A binder to this site on the zonular occludens toxin Zot of Nitrosomonas ureae faces a mixed chemical problem. The surface is mostly loop, with nonpolar side chains lying among charged ones and exposed backbone groups, so a small protein has to cover the former while finding partners for the rest. Every structure and binding outcome described here comes from computational prediction, not measurement.

The target sequence, which may be one domain of the protein, is MIIILTATPGCGKTNHAVWSHIKPAVENERIVYVCGIPDLKLMHIKLLIAKLNTWAERTPIDPIDPEGKQKLNNITEGSLIVVDEAAYPWPAIDLKDPPEYIKYLSQHRKHGLDFLVITQSPKFVHPFVLENADRHIHLSQEWSGNKQYEWSELR

The starting design, a 63-residue minibinder, is MPLTRDEQRRRFVREHYGIVVDADGNVLEALLLDPGPLTPDEIANYVQLLPVLYRRFERAMAQ

Predicted structure:
């Protein structure tokens, strides 16, 4: 599942991500990989952008262990990947030839991976990221986080 | 020389999650971050994660 979380400034998108997505994942013993949330106290594996953008690459077979299976670059299947301010790692550039790590988002289910993609500026996120989303949750001060865009698959 | 079970589980955690743990249980590195010393908060985070990762090792050993 790919979820896009947007908010107007000051509407607590990081707090919503923590309590509605990360905490339930941790409580279910899912491994959570996080790019960009600096002071998260819930258990997680921190990712730099450069490491996030290798998520779809496989490690080479280890020559010392030739029976070793190729795996995603240390990102375990069945994990939740959280990307805070996705316009930084996944900007709306190269629209005709998206990078492999954006293109492969269409295959995230094959790897058993869920993504929580957080941005204040969805217009600046690569449209292929948004195109693969299953849900869009928008937090607005007007409705104390009740407002959603109408494409949400939850309905 | 065969690895002890502790050496096996530390190798598993390094290979699958990028977390380096020494024989005394100290978290030394996080390979998905830049090289350099971990902050106290990062160490505390990875220490609290280790029991979850060790349970995953035990499940993998049980096949």
């Amino acid at each position: 599942m790919i979820i896009i979380l947007t908010a107007t400034p000051g509407c607590g998108k990081t707090n919503h991500a923590v309590w509605s997505h990360i905490k339930p994942a941790v409580e279910n013993e899912r491994i959570v990989y996080v790019c960009g949330i600096p002071d998260l106290k819930l258990m997680h594996i921190k990712l730099l952008i450069a490491k996030l953008n290798t998520w779809a690459e496989r490690t080479p077979i280890d020559p010392i262990d030739p029976e070793g299976k190729q795996k995603l670059n240390n990102i375990t299947e069945g994990s939740l990947i959280v990307v805070d301010e996705a316009a930084y790692p996944w900007p709306a550039i190269d629209l005709k030839d998206p990078p492999e790590y954006i293109k492969y988002l269409s295959q995230h289910r094959k790897h058993g991976l869920d993504f929580l993609v957080i941005t204040q500026s969805p217009k600046f996120v690569h449209p292929f990221v948004l195109e693969n989303a299953d849900r869009h949750i928008h937090l607005s001060q007007e409705w104390s986080g009740n407002k959603q865009y109408e494409w949400s698959e939850l309905r | 020389m065969p690895l002890t079970r502790d050496e096996q589980r530390r190798r598993f955690v390094r290979e699958h999650y990028g977390i380096v743990v020494d024989a005394d249980g100290n978290v030394l590195e996080a390979l998905l971050l830049d090289p350099g010393p971990l902050t106290p908060d990062e160490i505390a985070n990875y220490v609290q994660l280790l029991p979850v990762l060790y349970r995953r090792f035990e499940r993998a050993m049980a096949q």

The binder meets the target with two helices and the loop region between them. Each variant carries one mutation and is compared with the incumbent, the best design up to that point. Residues of Zot are always marked "target"; all others belong to the binder.

With R59K, in helix 2, predicted binding stays about where it was. The arginine only grazes target E29, and the lysine makes no steady contact. The position appears peripheral enough for either basic side chain, and the starting design remains the incumbent.

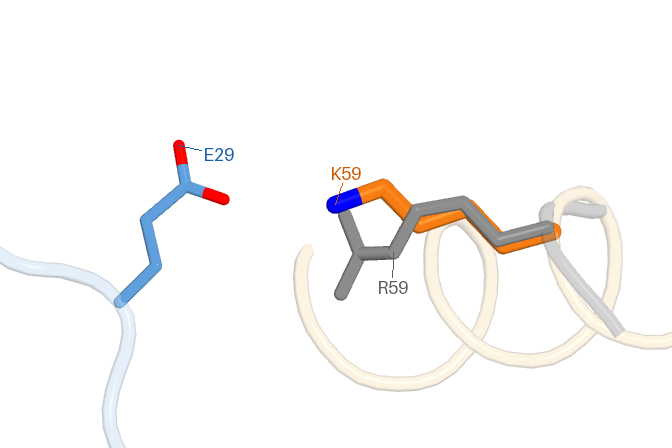
R59K is shown near target E29, with the old side chain in gray, the new one in orange and the target in blue. These views use one predicted model apiece and draw its polar contacts as dashes; only those that persist from model to model count as bonds in the text.

The interface of L49N, also in helix 2, is predicted to be far worse than the incumbent's. The leucine rests against target M43 and I45, whereas the asparagine variant yields no reliable bound structure. A polar amide probably cannot replace a hydrocarbon side chain against these two nonpolar residues.

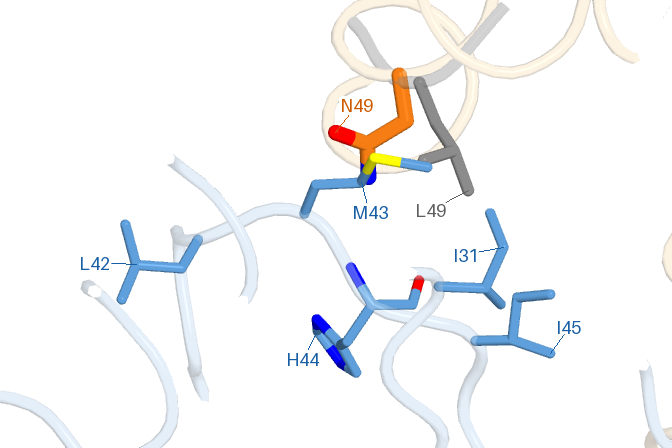
L49N is shown with target I31, M43 and I45.

Predicted affinity after H16E, in helix 1, stands above that of the incumbent. The histidine lightly touches target Y33, K71, N74 and T76, and the glutamate keeps similarly faint contact with all but target N74. A negative charge may suit the neighborhood of target K71, but no salt bridge appears, so the contacts leave the gain unexplained. H16E is carried forward.

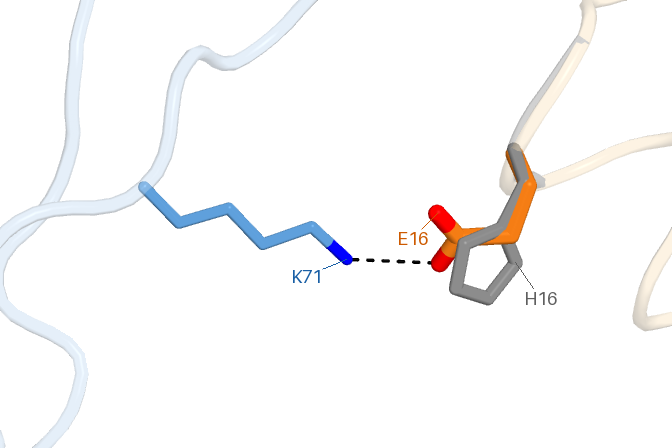
H16E is shown beside target K71.

The L53M variant, modelled with the target, appears to be a much weaker binder. In helix 2, the leucine barely reaches target I31, while the methionine lies against target I45. L49 gains contact with target H44, and D41 no longer sits close to the like-charged target D39. However, N45 loses its hydrogen bond to the side chain of target H44, and Q48 loses one to the backbone of target K41. The longer side chain may shift the helix at the expense of these bonds.

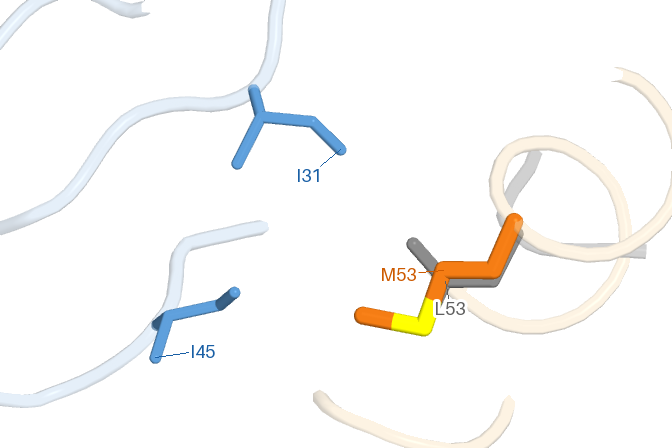
L53M is shown with target I31 and I45.

For N45D, in helix 2, predicted binding deteriorates sharply. The asparagine hydrogen-bonds to both the backbone and the side chain of target H44, and with aspartate no dependable pose emerges. Although nearly the same shape, aspartate is charged and lacks the amide's hydrogen-bond donor, which the pairing with target H44 plausibly requires.

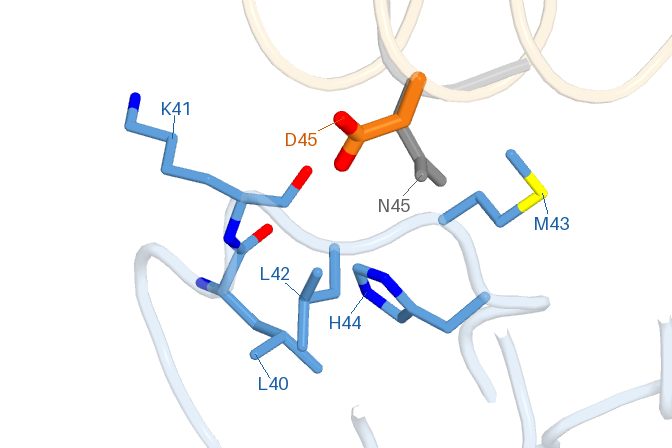
N45D is laid onto the earlier design's pose, beside target M43 and H44.

For R55N, in helix 2, the computed verdict on binding is unfavorable. The arginine forms a salt bridge with target E29, which the short, neutral asparagine scarcely reaches. Loss of that charge pair is the likely cost.

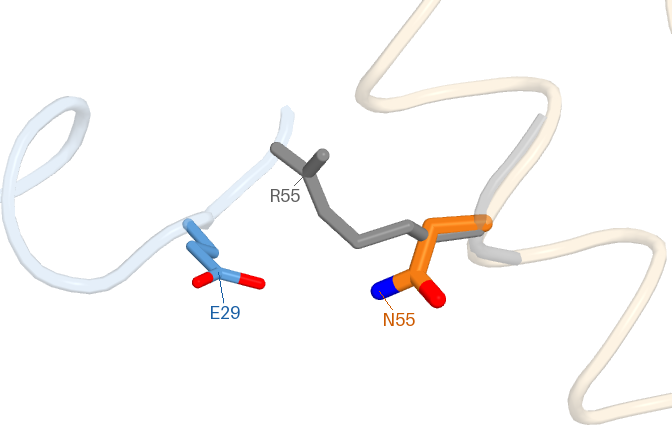
R55N is shown opposite target E29.

When it comes to L33G, in the loop, predicted binding gets better. The leucine sits against target K46 and L48, and the glycine retains only a trace of that contact. Neighboring D34 gains a salt bridge with target K46, while E42 stops packing against that lysine and V52 loses contact with target M43. Removing the side chain may give the loop room or flexibility to bring the opposite charges together. L33G joins H16E in the incumbent.

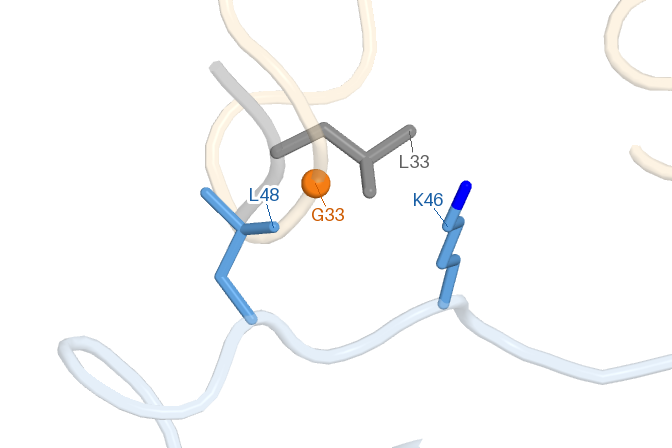
L33G is shown with target K46 and L48.

The interface of Y17W, in helix 1, is expected to be much poorer than the incumbent's. The tyrosine nestles against target I31, I45 and T76, but the tryptophan variant cannot be placed on the target with confidence. The larger indole probably does not fit the space that the single ring occupies.

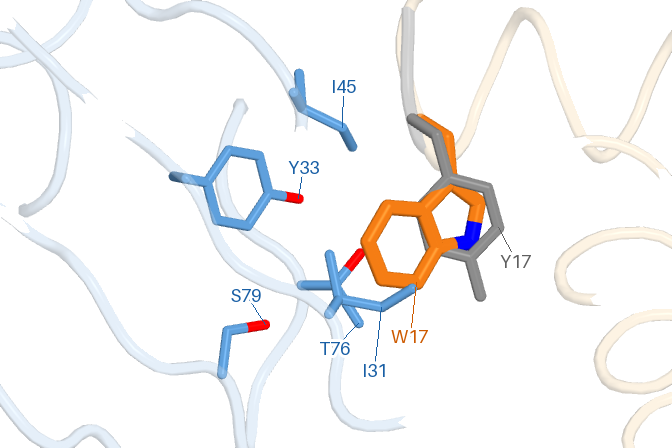
Y17W is laid onto the earlier design's pose, with target I31, I45 and T76.

Computed affinity after E16W falls below that of the incumbent. In the incumbent, the backbone of E16 hydrogen-bonds to target T76; the tryptophan lacks this bond and only brushes target Y33 and N74. L32 and Y46 gain contact with target I45, but Q48 loses its bond to the backbone of target K41, and V52 leaves target E29. Since glutamate outperforms both histidine and tryptophan, this position seems to prefer a flexible acid to a ring.

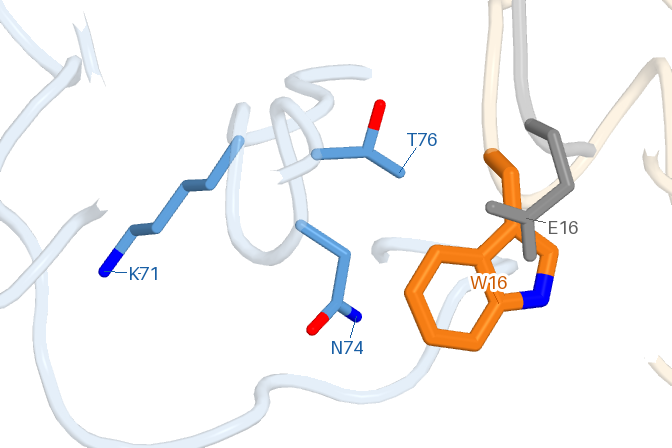
E16W is shown with target K71, N74 and T76.

In the modelled complex, the R56D variant looks like a weaker binder. The helix 2 arginine hydrogen-bonds to the backbone of target E29 and lies along target I31. Aspartate loses the bond and hardly touches the isoleucine, presumably because it is too short and cannot donate to a backbone carbonyl.

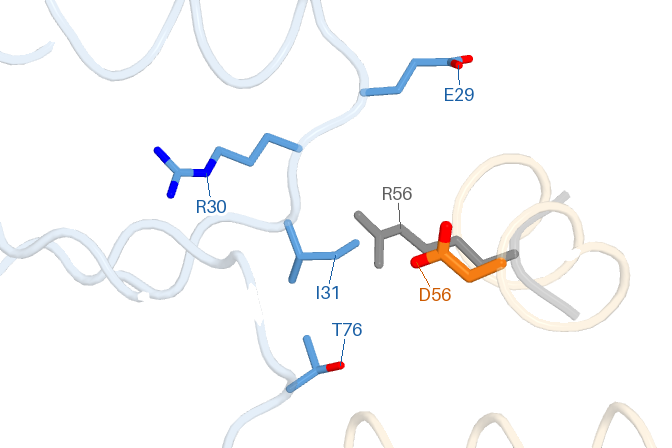
R56D is shown with target E29 and I31.

For V52R, in helix 2, predicted binding persists essentially unchanged. The valine contacts target E29; the arginine contacts target V26, E29 and M43 and hydrogen-bonds to the backbone of target V26. R55 meanwhile loses its salt bridge with target E29, which may cancel the benefit. The incumbent keeps its valine.

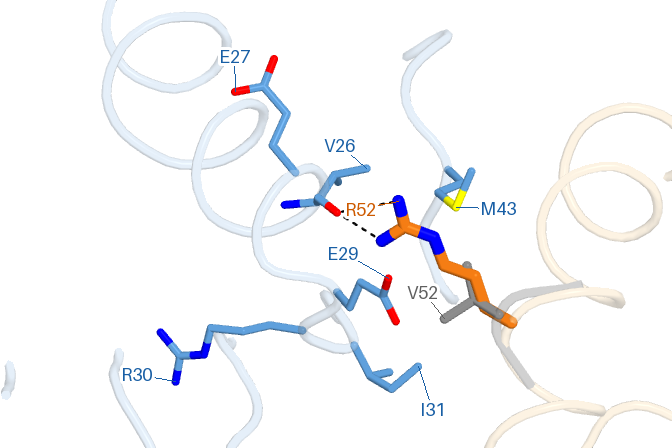
V52R is shown with target V26, E29 and M43.

The computed verdict on Y17P is strongly unfavorable. The tyrosine's contacts with target I31, I45 and T76 give way to a model with no trustworthy binding mode. Proline offers little side chain to cover these residues and may also distort helix 1. Together with Y17W, this suggests a close requirement for size and shape.

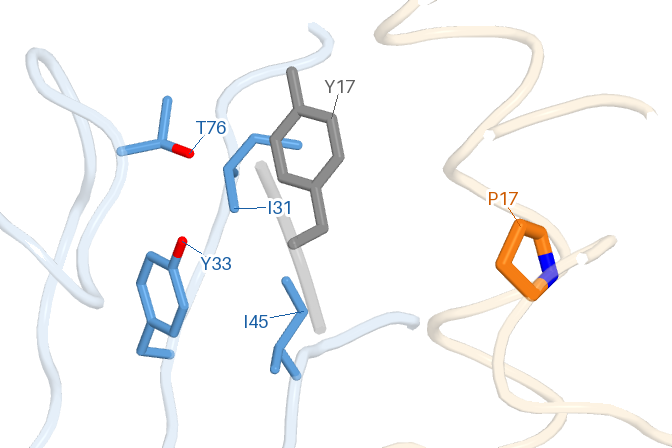
Y17P is laid onto the earlier design's pose, with target I31, I45 and T76.

With Y46F, in helix 2, predicted binding gets worse. The tyrosine hydrogen-bonds to the backbone of target K46, whereas phenylalanine merely skims target H44. The incumbent's salt bridge between E42 and target K46 also disappears. The mutation removes only a hydroxyl, so that group probably helps hold this part of the helix in place.

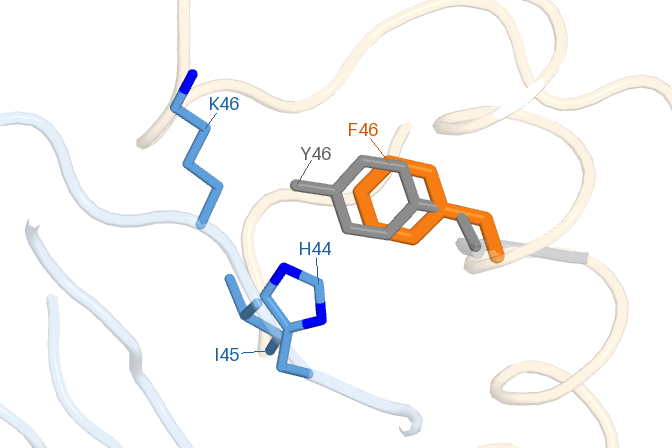
Y46F is shown with target H44 and K46.

The interface of R56K is predicted to be about equal to the incumbent's. Lysine preserves both the hydrogen bond to the backbone of target E29 and the contact with target I31. The backbones of R14 and E15 gain bonds to target N74 and L32 reaches target I45, while D41 and Q48 lose their links to target K41. Set against R56D, the result suggests that a long, positive hydrogen-bond donor is what matters. The incumbent retains arginine.

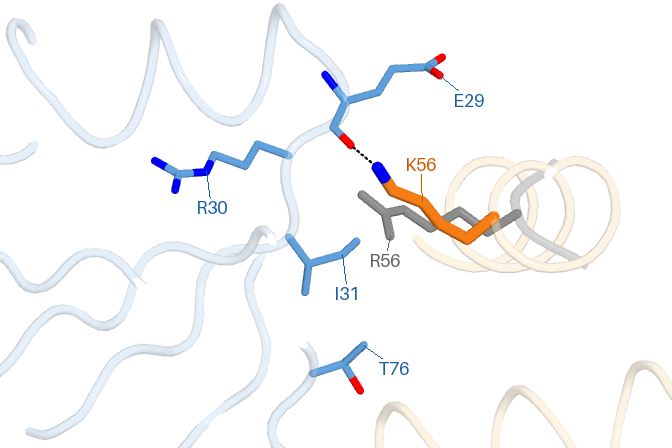
R56K is shown with target E29 and I31.

Expected affinity after N45R is roughly level with that of the incumbent. Arginine keeps both of the asparagine's hydrogen bonds to target H44 and also packs against it, consistent with the need for a donor. V52 gains contact with target M43, but E42 loses its salt bridge with target K46, and Q48 its bond to the backbone of target K41. The changes appear to balance, and the mutation is not adopted.

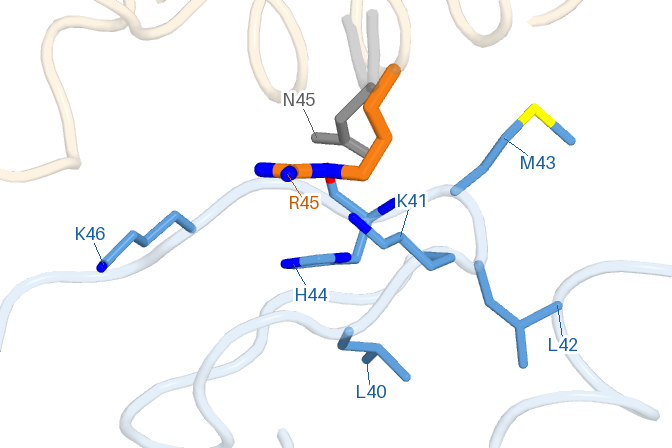
N45R is shown with target K41, H44 and K46.

The modelled L31T variant seems no different as a binder. Leucine and threonine at this loop position both make only marginal contact with target K51, so the change in polarity probably has little to act on. The incumbent stays.

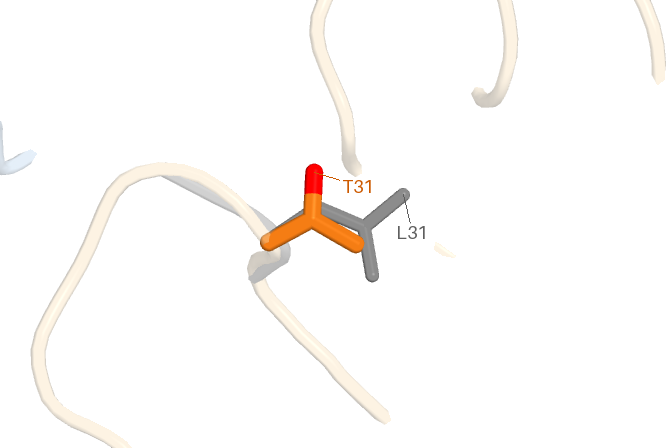
L31T is shown with no target residue close enough to be drawn.

For N45H, predicted binding deteriorates. Like asparagine, histidine makes both hydrogen bonds to target H44, and it adds packing against target M43 and H44. It incurs the same two losses as N45R, at E42 and Q48, and also loses the salt bridge between D41 and target K41. The rigid ring may satisfy its immediate partner while displacing the surrounding helix.

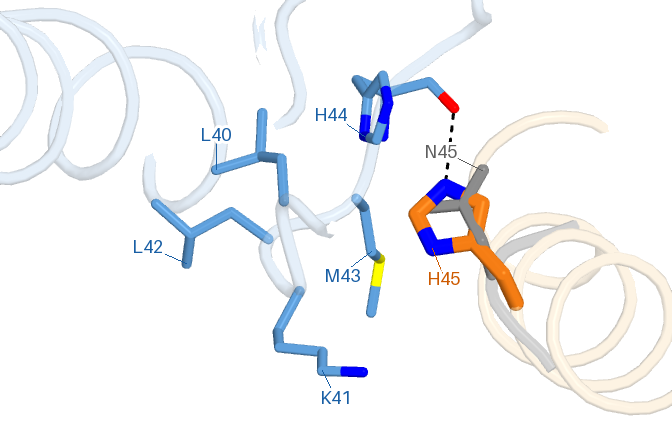
N45H is shown with target K41, M43 and H44.

The best design overall carries H16E and L33G. It is predicted to bind far better than the start, with a confidently modelled interface, and its sequence is MPLTRDEQRRRFVREEYGIVVDADGNVLEALLGDPGPLTPDEIANYVQLLPVLYRRFERAMAQ

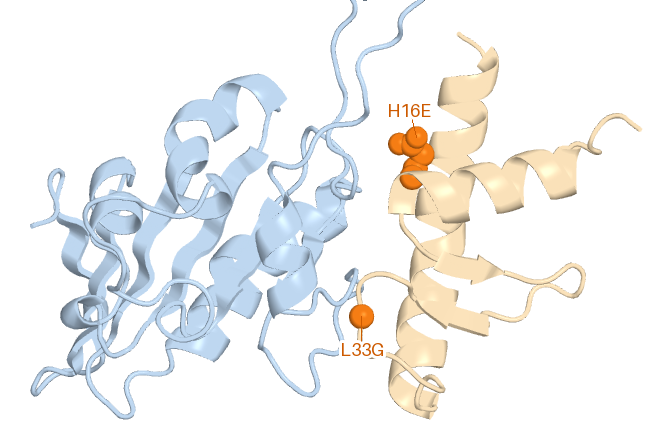
The final complex is shown with the target in pale blue, the binder in pale orange and the side chains of H16E and L33G as orange spheres.

The predictions favor a binder that covers target I31, M43 and I45 with closely fitted side chains: tyrosine at position 17 and leucine at 49, with leucine also kept at 53. Around these, they favor hydrogen bonds to the target's backbone, from asparagine or arginine at 45, tyrosine at 46, and arginine or lysine at 56. L32, which pairs backbone to backbone with target L48, and Q48 also contribute contacts, although neither is varied.

Among charges, the models favor arginine at 55 opposite target E29, and the best design places D34 and E42 against target K46 and D41 against target K41. Glutamate is preferred at 16 and glycine at 33, while positions 31, 52 and 59 tolerate the one substitution tried at each. The predictions argue against tryptophan or proline at 17, a polar amide at 49, methionine at 53, aspartate at 45 or 56, and loss of the hydroxyl at 46. They also give no advantage to added bulk that gains local contacts while breaking polar ones elsewhere.